Side-chain edits in a minibinder against alkyl hydroperoxide reductase

The target is alkyl hydroperoxide reductase from Cytophagia.

Target sequence: MNSPQTPQNIFPNWIRGLLLAATAYNILWGILIGWFPETFYQWVTETKNAAPSIIEWQGKAVLAMAAAYLACAIHPGKFWYLAFFGALTKLGGGIWFYYTILEQEVGKKGIFHLLMNDAIWIPFFVFIGFRALAYKKAKREMPPEEPA

Starting binder sequence: GPSYEELEDALEAAVENDDDDGIVAVLIAVLDYIKEQGMSKAEGVPTFLRFLFKATELFFKNS

Co-folded model of the target and the binder:
């Protein structure tokens, strides 16, 4: 049997499940933002203002992030590093959205968006990224072989 | 090509066997299934999401 330090998968199934949930979550939000930008923008800013054209591209970027999370979830041995990409894009995207779209004027819906779409995911992605690094380092430093 | 039910069974088998390449293959086959059925975006996106939700369920079930 494998030792406790050489599991057959870099992520346990509950992490992969959460990554798939993040995938689905970003697909739904990416479609809303990218294809219904007026509805999203007016909801999140709590105004009747017209959505800037950049909101449509934000939606497409959110879909691109969903593809990255999907790759990480379904083949983590190859794509584990995308967890760090996820952390960086959520952090950068959240800061960008707060300053550029919300213009530092957050209501309840703006707070919900930043929290549920960006902030809560950052610690998760950081955690699993470093977990994957620790696993890869430990596996690289293992004795050359267990006997065949 | 494979039916909806065959794709679901293949996904379940791939997750249960820790067959990551198999999971990728099934999800690609789901995209091909959506195209072959001539689904609109309004039909295809929910169909793909159903498979993602099924995979999510399977991963948590096998946690």
């Amino acid at each position: 049997m494998n030792s406790p330090q050489t599991p057959q998968n870099i992520f346990p199934n509950w992490i992969r499940g959460l990554l798939l949930a993040a995938t689905a979550y970003n697909i739904l939000w990416g479609i809303l933002i990218g294809w219904f930008p007026e509805t999203f923008y007016q909801w999140v800013t709590e105004t009747k203002n017209a959505a800037p054209s950049i909101i449509e591209w934000q939606g497409k970027a959110v879909l691109a992030m969903a593809a990255a999370y999907l790759a990480c979830a379904i083949h983590p041995g190859k794509f584990w590093y995308l967890a760090f990409f996820g952390a960086l894009t959520k952090l950068g995207g959240g800061i960008w959205f707060y300053y550029t779209i919300l213009e530092q004027e957050v209501g309840k819906k703006g707070i919900f968006h930043l929290l549920m779409n960006d902030a809560i995911w950052i610690p998760f992605f950081v955690f699993i990224g470093f977990r994957a690094l620790a696993y890869k380092k430990a596996k690289r430093e293992m004795p050359p072989e267990e006997p065949a | 090509g494979p039916s909806y039910e065959e794709l679901e069974d293949a996904l379940e088998a791939a997750v249960e066997n820790d067959d990551d390449d198999g999971i990728v293959a099934v999800l690609i086959a789901v995209l091909d299934y959506i195209k072959e059925q001539g689904m609109s975006k309004a039909e295809g996106v929910p169909t793909f999401l159903r498979f993602l939700f099924k995979a999510t369920e399977l991963f948590f079930k096998n946690s």

Every structure and outcome here comes from computation, and none has been measured in an assay.

1. The parent, meaning the best design so far, is initially the starting binder. Its L52, in helix 3, grazes target L20, T23, A24, I27 and L70. True or false: would the L52T mutant outperform the parent?

Prediction: False, it falls far short, with no reliable bound pose. Threonine is probably too small and polar for this mostly hydrophobic patch.

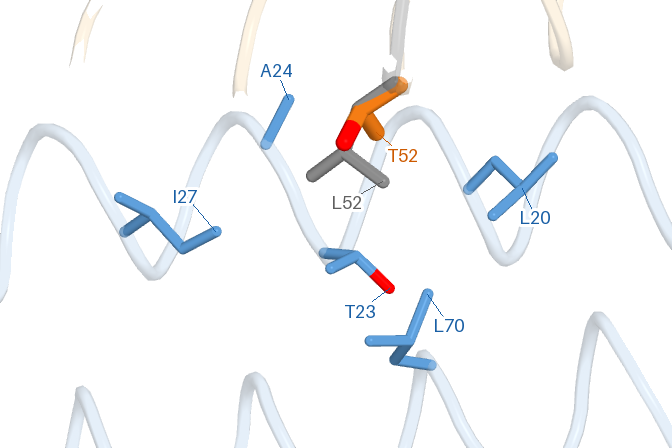
L52T by target L20, T23, A24, I27 and L70, with the old side chain gray, the new one orange and target residues blue. These views use one predicted model apiece and draw its polar contacts as dashes; only those that persist from model to model count as bonds in the text.

2. Binder V45, in helix 3, rests against target I31. Should V45F be avoided?

Prediction: Yes, modelled binding drops, and the binder's placement becomes uncertain. A phenyl ring may need more room than this site offers.

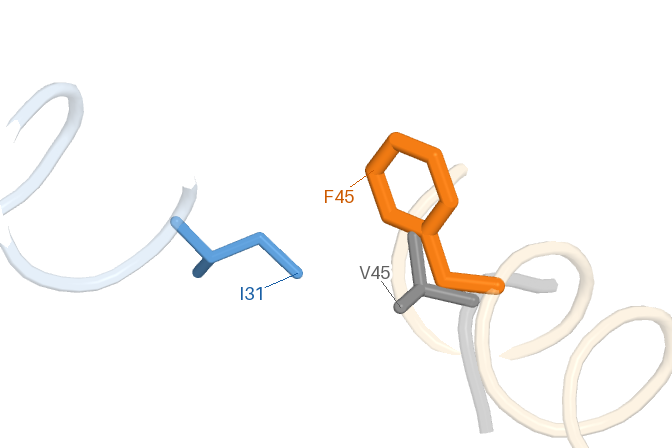
V45F beside target I31.

3. Binder L49, in helix 3, nestles against target A24, I27 and L28. What is the binding consequence of L49R?

Prediction: Greatly reduced binding is expected, and no dependable pose emerges. Arginine would presumably bury a charge among nonpolar side chains that cannot compensate for it.

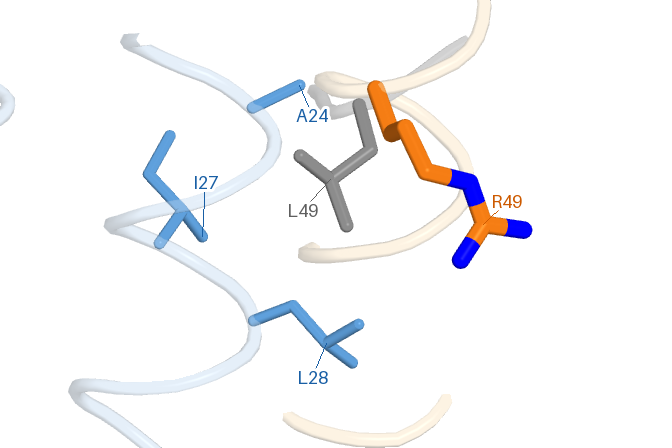
L49R with target A24, I27 and L28.

4. Binder L52 makes only light contact with target L20, T23, A24, I27 and L70. True or false: relative to the parent, would L52A favor binding?

Prediction: False, it strongly disfavors computed binding and leaves the pose unresolved. Alanine is nonpolar and suits helices, so the loss suggests that leucine's bulk matters despite its light contacts.

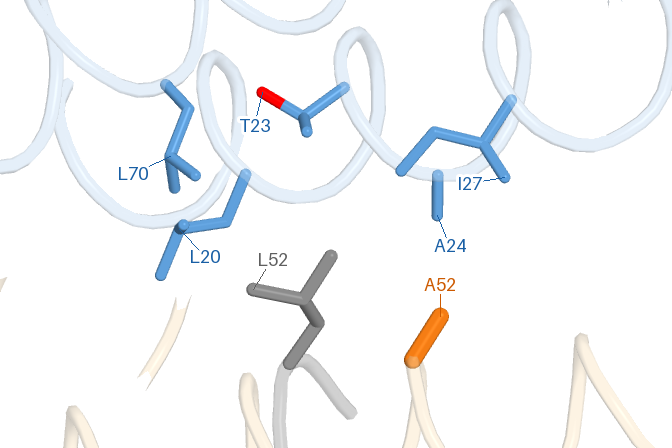
L52A among target L20, T23, A24, I27 and L70.

5. Binder F60, late in helix 3, lies against target W14, G17 and L18. Would swapping in F60V be an upgrade?

Prediction: No, more of a wash, and the parent stays. Valine holds no steady target contact, but binder V24, L27 and L52 gain packing against target H75, L70 and T23, respectively. These gains may offset the missing ring.

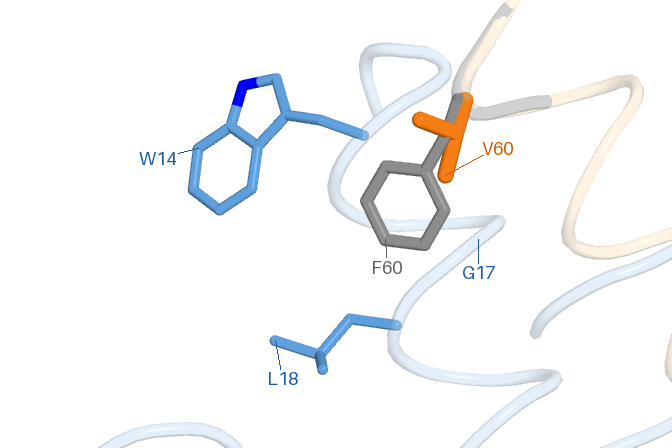
F60V with target W14, G17 and L18.

6. Binder F59, in helix 3, sits against target N13, R16 and L20. True or false: would the F59W mutant bind better than the parent?

Prediction: False, it is expected to bind far worse, and it cannot be placed reliably. Tryptophan is still aromatic, so its larger double ring may simply not fit.

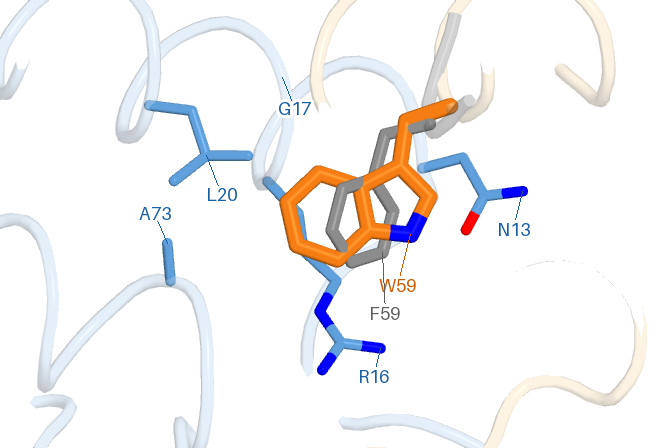
F59W with target N13, R16, G17, L20 and A73.

7. Binder D21, in helix 2, forms a hydrogen bond with target H75. Should D21S be avoided?

Prediction: Yes, computed binding drops sharply, with no trustworthy pose. Serine can form hydrogen bonds, but it may lack the reach or charge to replace the carboxylate.

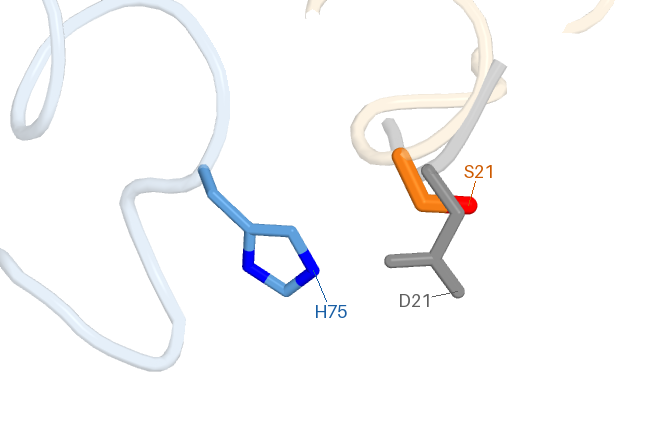
D21S laid onto the parent's pose, beside target H75.

8. The ring of binder F60 covers target W14, G17 and L18. What does F60A do to binding?

Prediction: Modelled binding is much reduced, and the bound arrangement is uncertain. A methyl group probably leaves too little nonpolar surface here, although the tie with valine shows that this parent can manage without a ring.

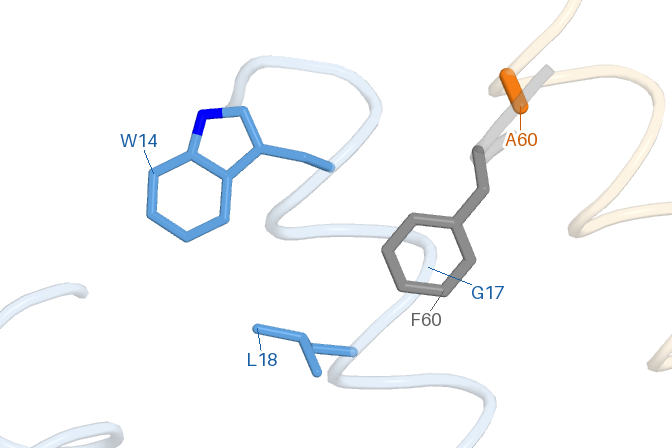
F60A with target W14, G17 and L18.

9. Binder F59 contacts target N13, R16 and L20. True or false: would F59E favor binding relative to the parent?

Prediction: False, predicted binding suffers badly, and no convincing pose is found. Glutamate could in principle pair with target R16, but that apparently cannot replace the ring's packing.

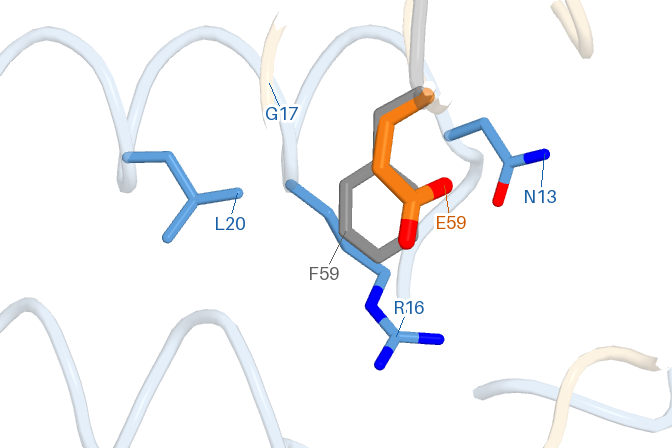
F59E laid onto the parent's pose, with target N13, R16, G17 and L20.

10. Binder F53, in helix 3, presses on target A24. Suppose someone swaps in F53L: is that an upgrade?

Prediction: Yes, a large one, and this mutant becomes the parent. Leucine only brushes target A24, so the contacts do not explain the gain. Perhaps the smaller side chain lets the helix settle more comfortably.

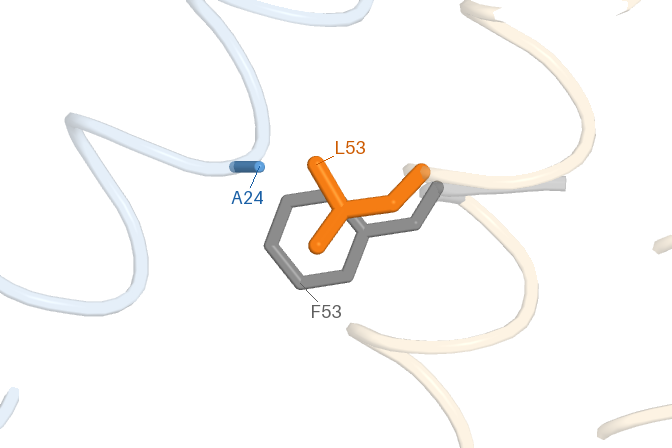
F53L beside target A24.

11. With F53L in place, binder L52 still only skims target L20, T23, A24, I27 and L70. True or false: would the L52T mutant outperform this parent?

Prediction: False, it underperforms by a wide margin. Threonine packs against target L20 and T23, and binder F48 reaches target L70, but binder S63 loses its hydrogen bond to the backbone of target W14. Closer contact seemingly cannot make up for a small polar group in nonpolar surroundings.

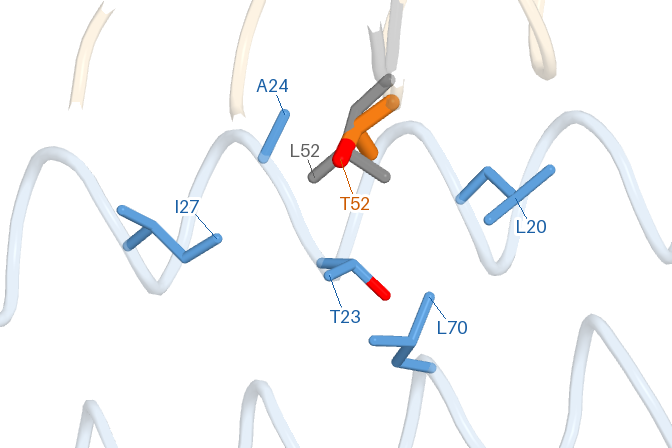
L52T with target L20, T23, A24, I27 and L70.

12. Binder V24, in helix 2, leans on target I74. Should V24E be avoided?

Prediction: No, it boosts modelled binding and is carried forward. Glutamate keeps the contact with target I74 and adds a hydrogen bond to target H75, while binder L52 and F59 gain packing against target T23 and G17, respectively. Its methylenes likely suit the isoleucine while its carboxylate reaches the histidine.

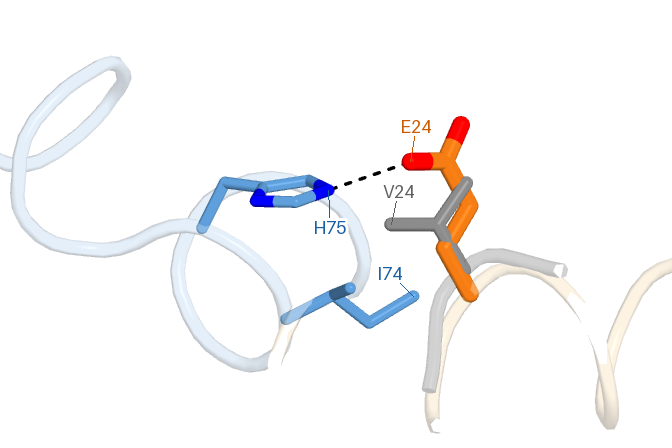
V24E with target I74 and H75.

13. In the new parent, binder L52 rests on target T23 and A24. What is the binding consequence of L52I?

Prediction: Enhanced binding is expected, and the edit joins the parent. Isoleucine contacts target L20 and L70 as well as T23 and A24. Binder D18 gains a salt bridge to target R16 and binder L53 settles against target A24, though binder F59 leaves target G17. Isoleucine keeps leucine's nonpolar volume but branches nearer the backbone, which may match this patch better.

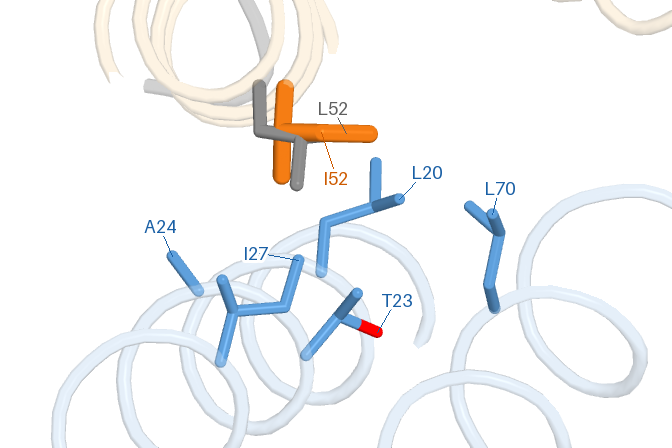
L52I among target L20, T23, A24, I27 and L70.

14. Binder E24 touches target I74 and hydrogen-bonds to target H75. True or false: relative to the parent, would E24F favor binding?

Prediction: False, it disfavors computed binding. The ring still meets target I74, but the hydrogen bond is gone. Binder L27 also meets target I74, and binder F48 shifts from target I27 to L70. Nonpolar contact seems a poor substitute for the bond to histidine.

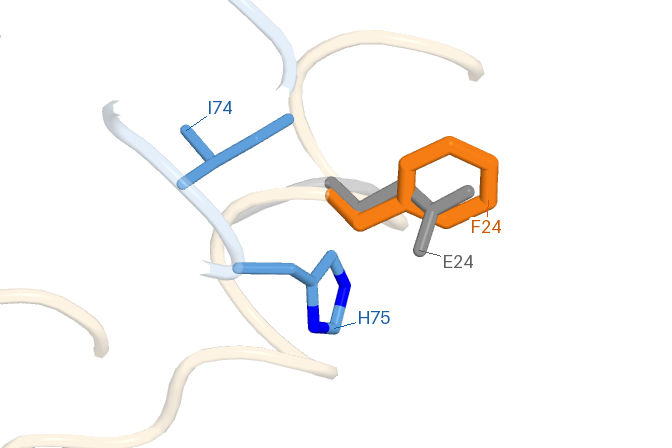
E24F with target I74 and H75.

15. Binder V45 still lies against target I31. Would swapping in V45I be an upgrade?

Prediction: No, it is about even, and the parent is kept. Isoleucine preserves that contact, while binder L27 replaces binder E24 in packing against target I74. The site appears to tolerate one extra carbon more readily than a phenyl ring.

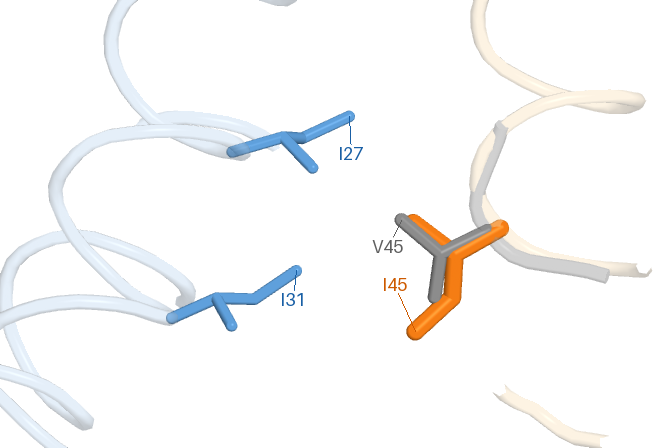
V45I with target I27 and I31.

16. Binder F48, in helix 3, contacts target I27. True or false: would the F48M mutant outperform the parent?

Prediction: False, the two roughly tie, so the parent stands. Methionine makes no lasting target contact, binder I52 loses target A24 and L70, and binder L27 takes over from binder E24 against target I74. The contacts do not explain the tie, but the ring appears dispensable.

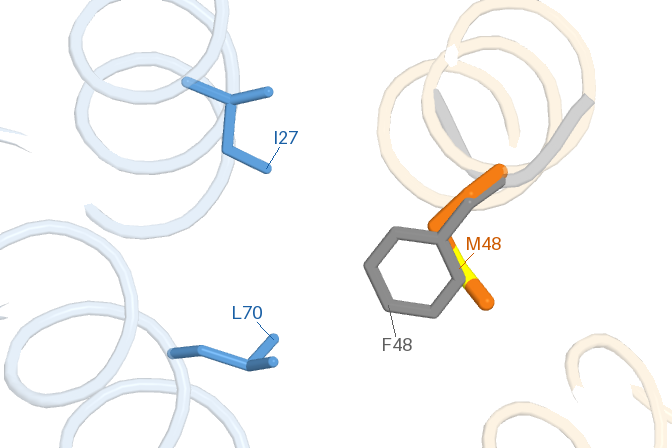
F48M with target I27 and L70.

17. Binder F60 continues to span target W14, G17 and L18. Should F60I be avoided?

Prediction: Yes, predicted binding drops. Isoleucine retains only target G17, and binder D18 loses its salt bridge to target R16. Binder D21 gains a hydrogen bond to target H75, and binder L27 and F48 reach target L70. Reduced coverage may contribute, but valine tied in an earlier parent with less contact, so it cannot be the whole explanation.

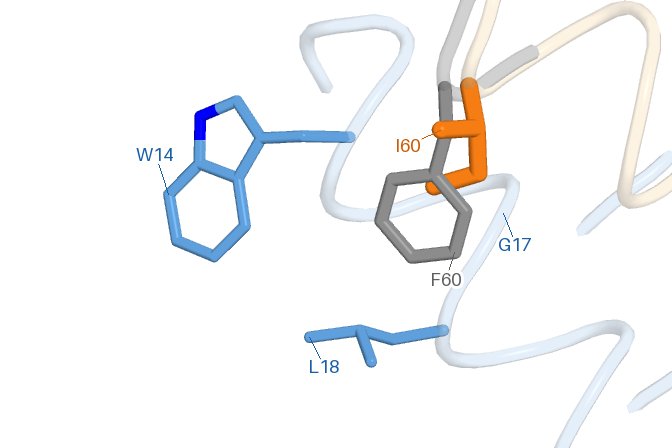
F60I with target W14, G17 and L18.

18. Binder E24 lies along target I74 and hydrogen-bonds to target H75. What does E24V do to binding?

Prediction: Modelled binding is reduced. Valine keeps target I74 but cannot bond to target H75. Binder D20 and D21 pick up target H75 and binder L27 meets target I74, while binder D18, F48 and I52 lose target R16, I27 and A24, respectively. The result again suggests that glutamate's hydrogen bond is useful.

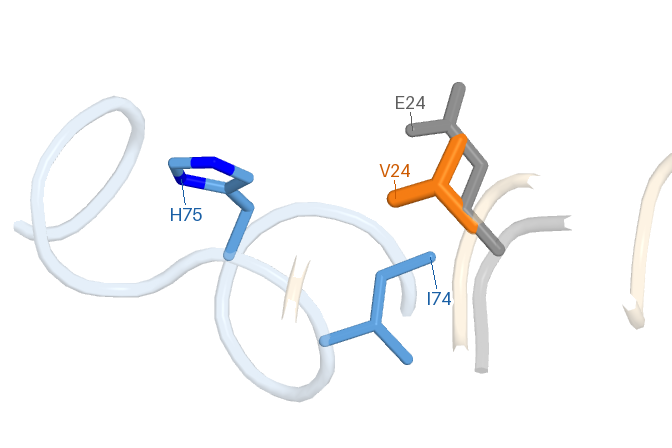
E24V with target I74 and H75.

The best design overall carries F53L, V24E and L52I, and is predicted to bind far better than the starting binder.

Final sequence: GPSYEELEDALEAAVENDDDDGIEAVLIAVLDYIKEQGMSKAEGVPTFLRFILKATELFFKNS

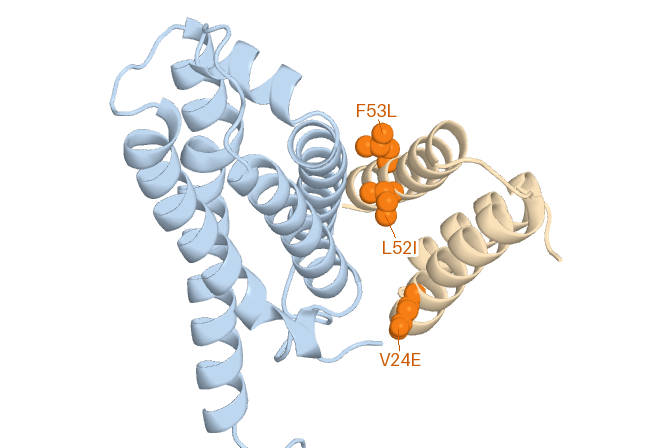
The final complex, with the target pale blue, the binder pale orange and the side chains from V24E, L52I and F53L as orange spheres.

The predictions favor a hydrophobic face on binder helix 3, with side chains of closely matched size. At its centre, they favor leucine at binder position 49, against target A24, I27 and L28, and isoleucine at 52, against target L20, T23, A24 and L70. Leucine is preferred to phenylalanine at 53, valine or isoleucine at 45 suits target I31, and 48 accepts phenylalanine or methionine. Phenylalanine is favored at 59, against target N13, R16 and L20, and is the safest choice at 60, against target W14, G17 and L18.

Beside this face, the predictions favor acidic binder residues. Glutamate at 24 engages both target I74 and H75, while aspartates at 18 and 20 pair with target R16. Aspartate at 21 is much preferred to serine in the starting binder, although its bond to target H75 is absent from the final design.

The computed outcomes argue against arginine at binder position 49, alanine or threonine at 52, glutamate or tryptophan at 59, alanine or isoleucine at 60, phenylalanine at 45, and valine or phenylalanine at 24.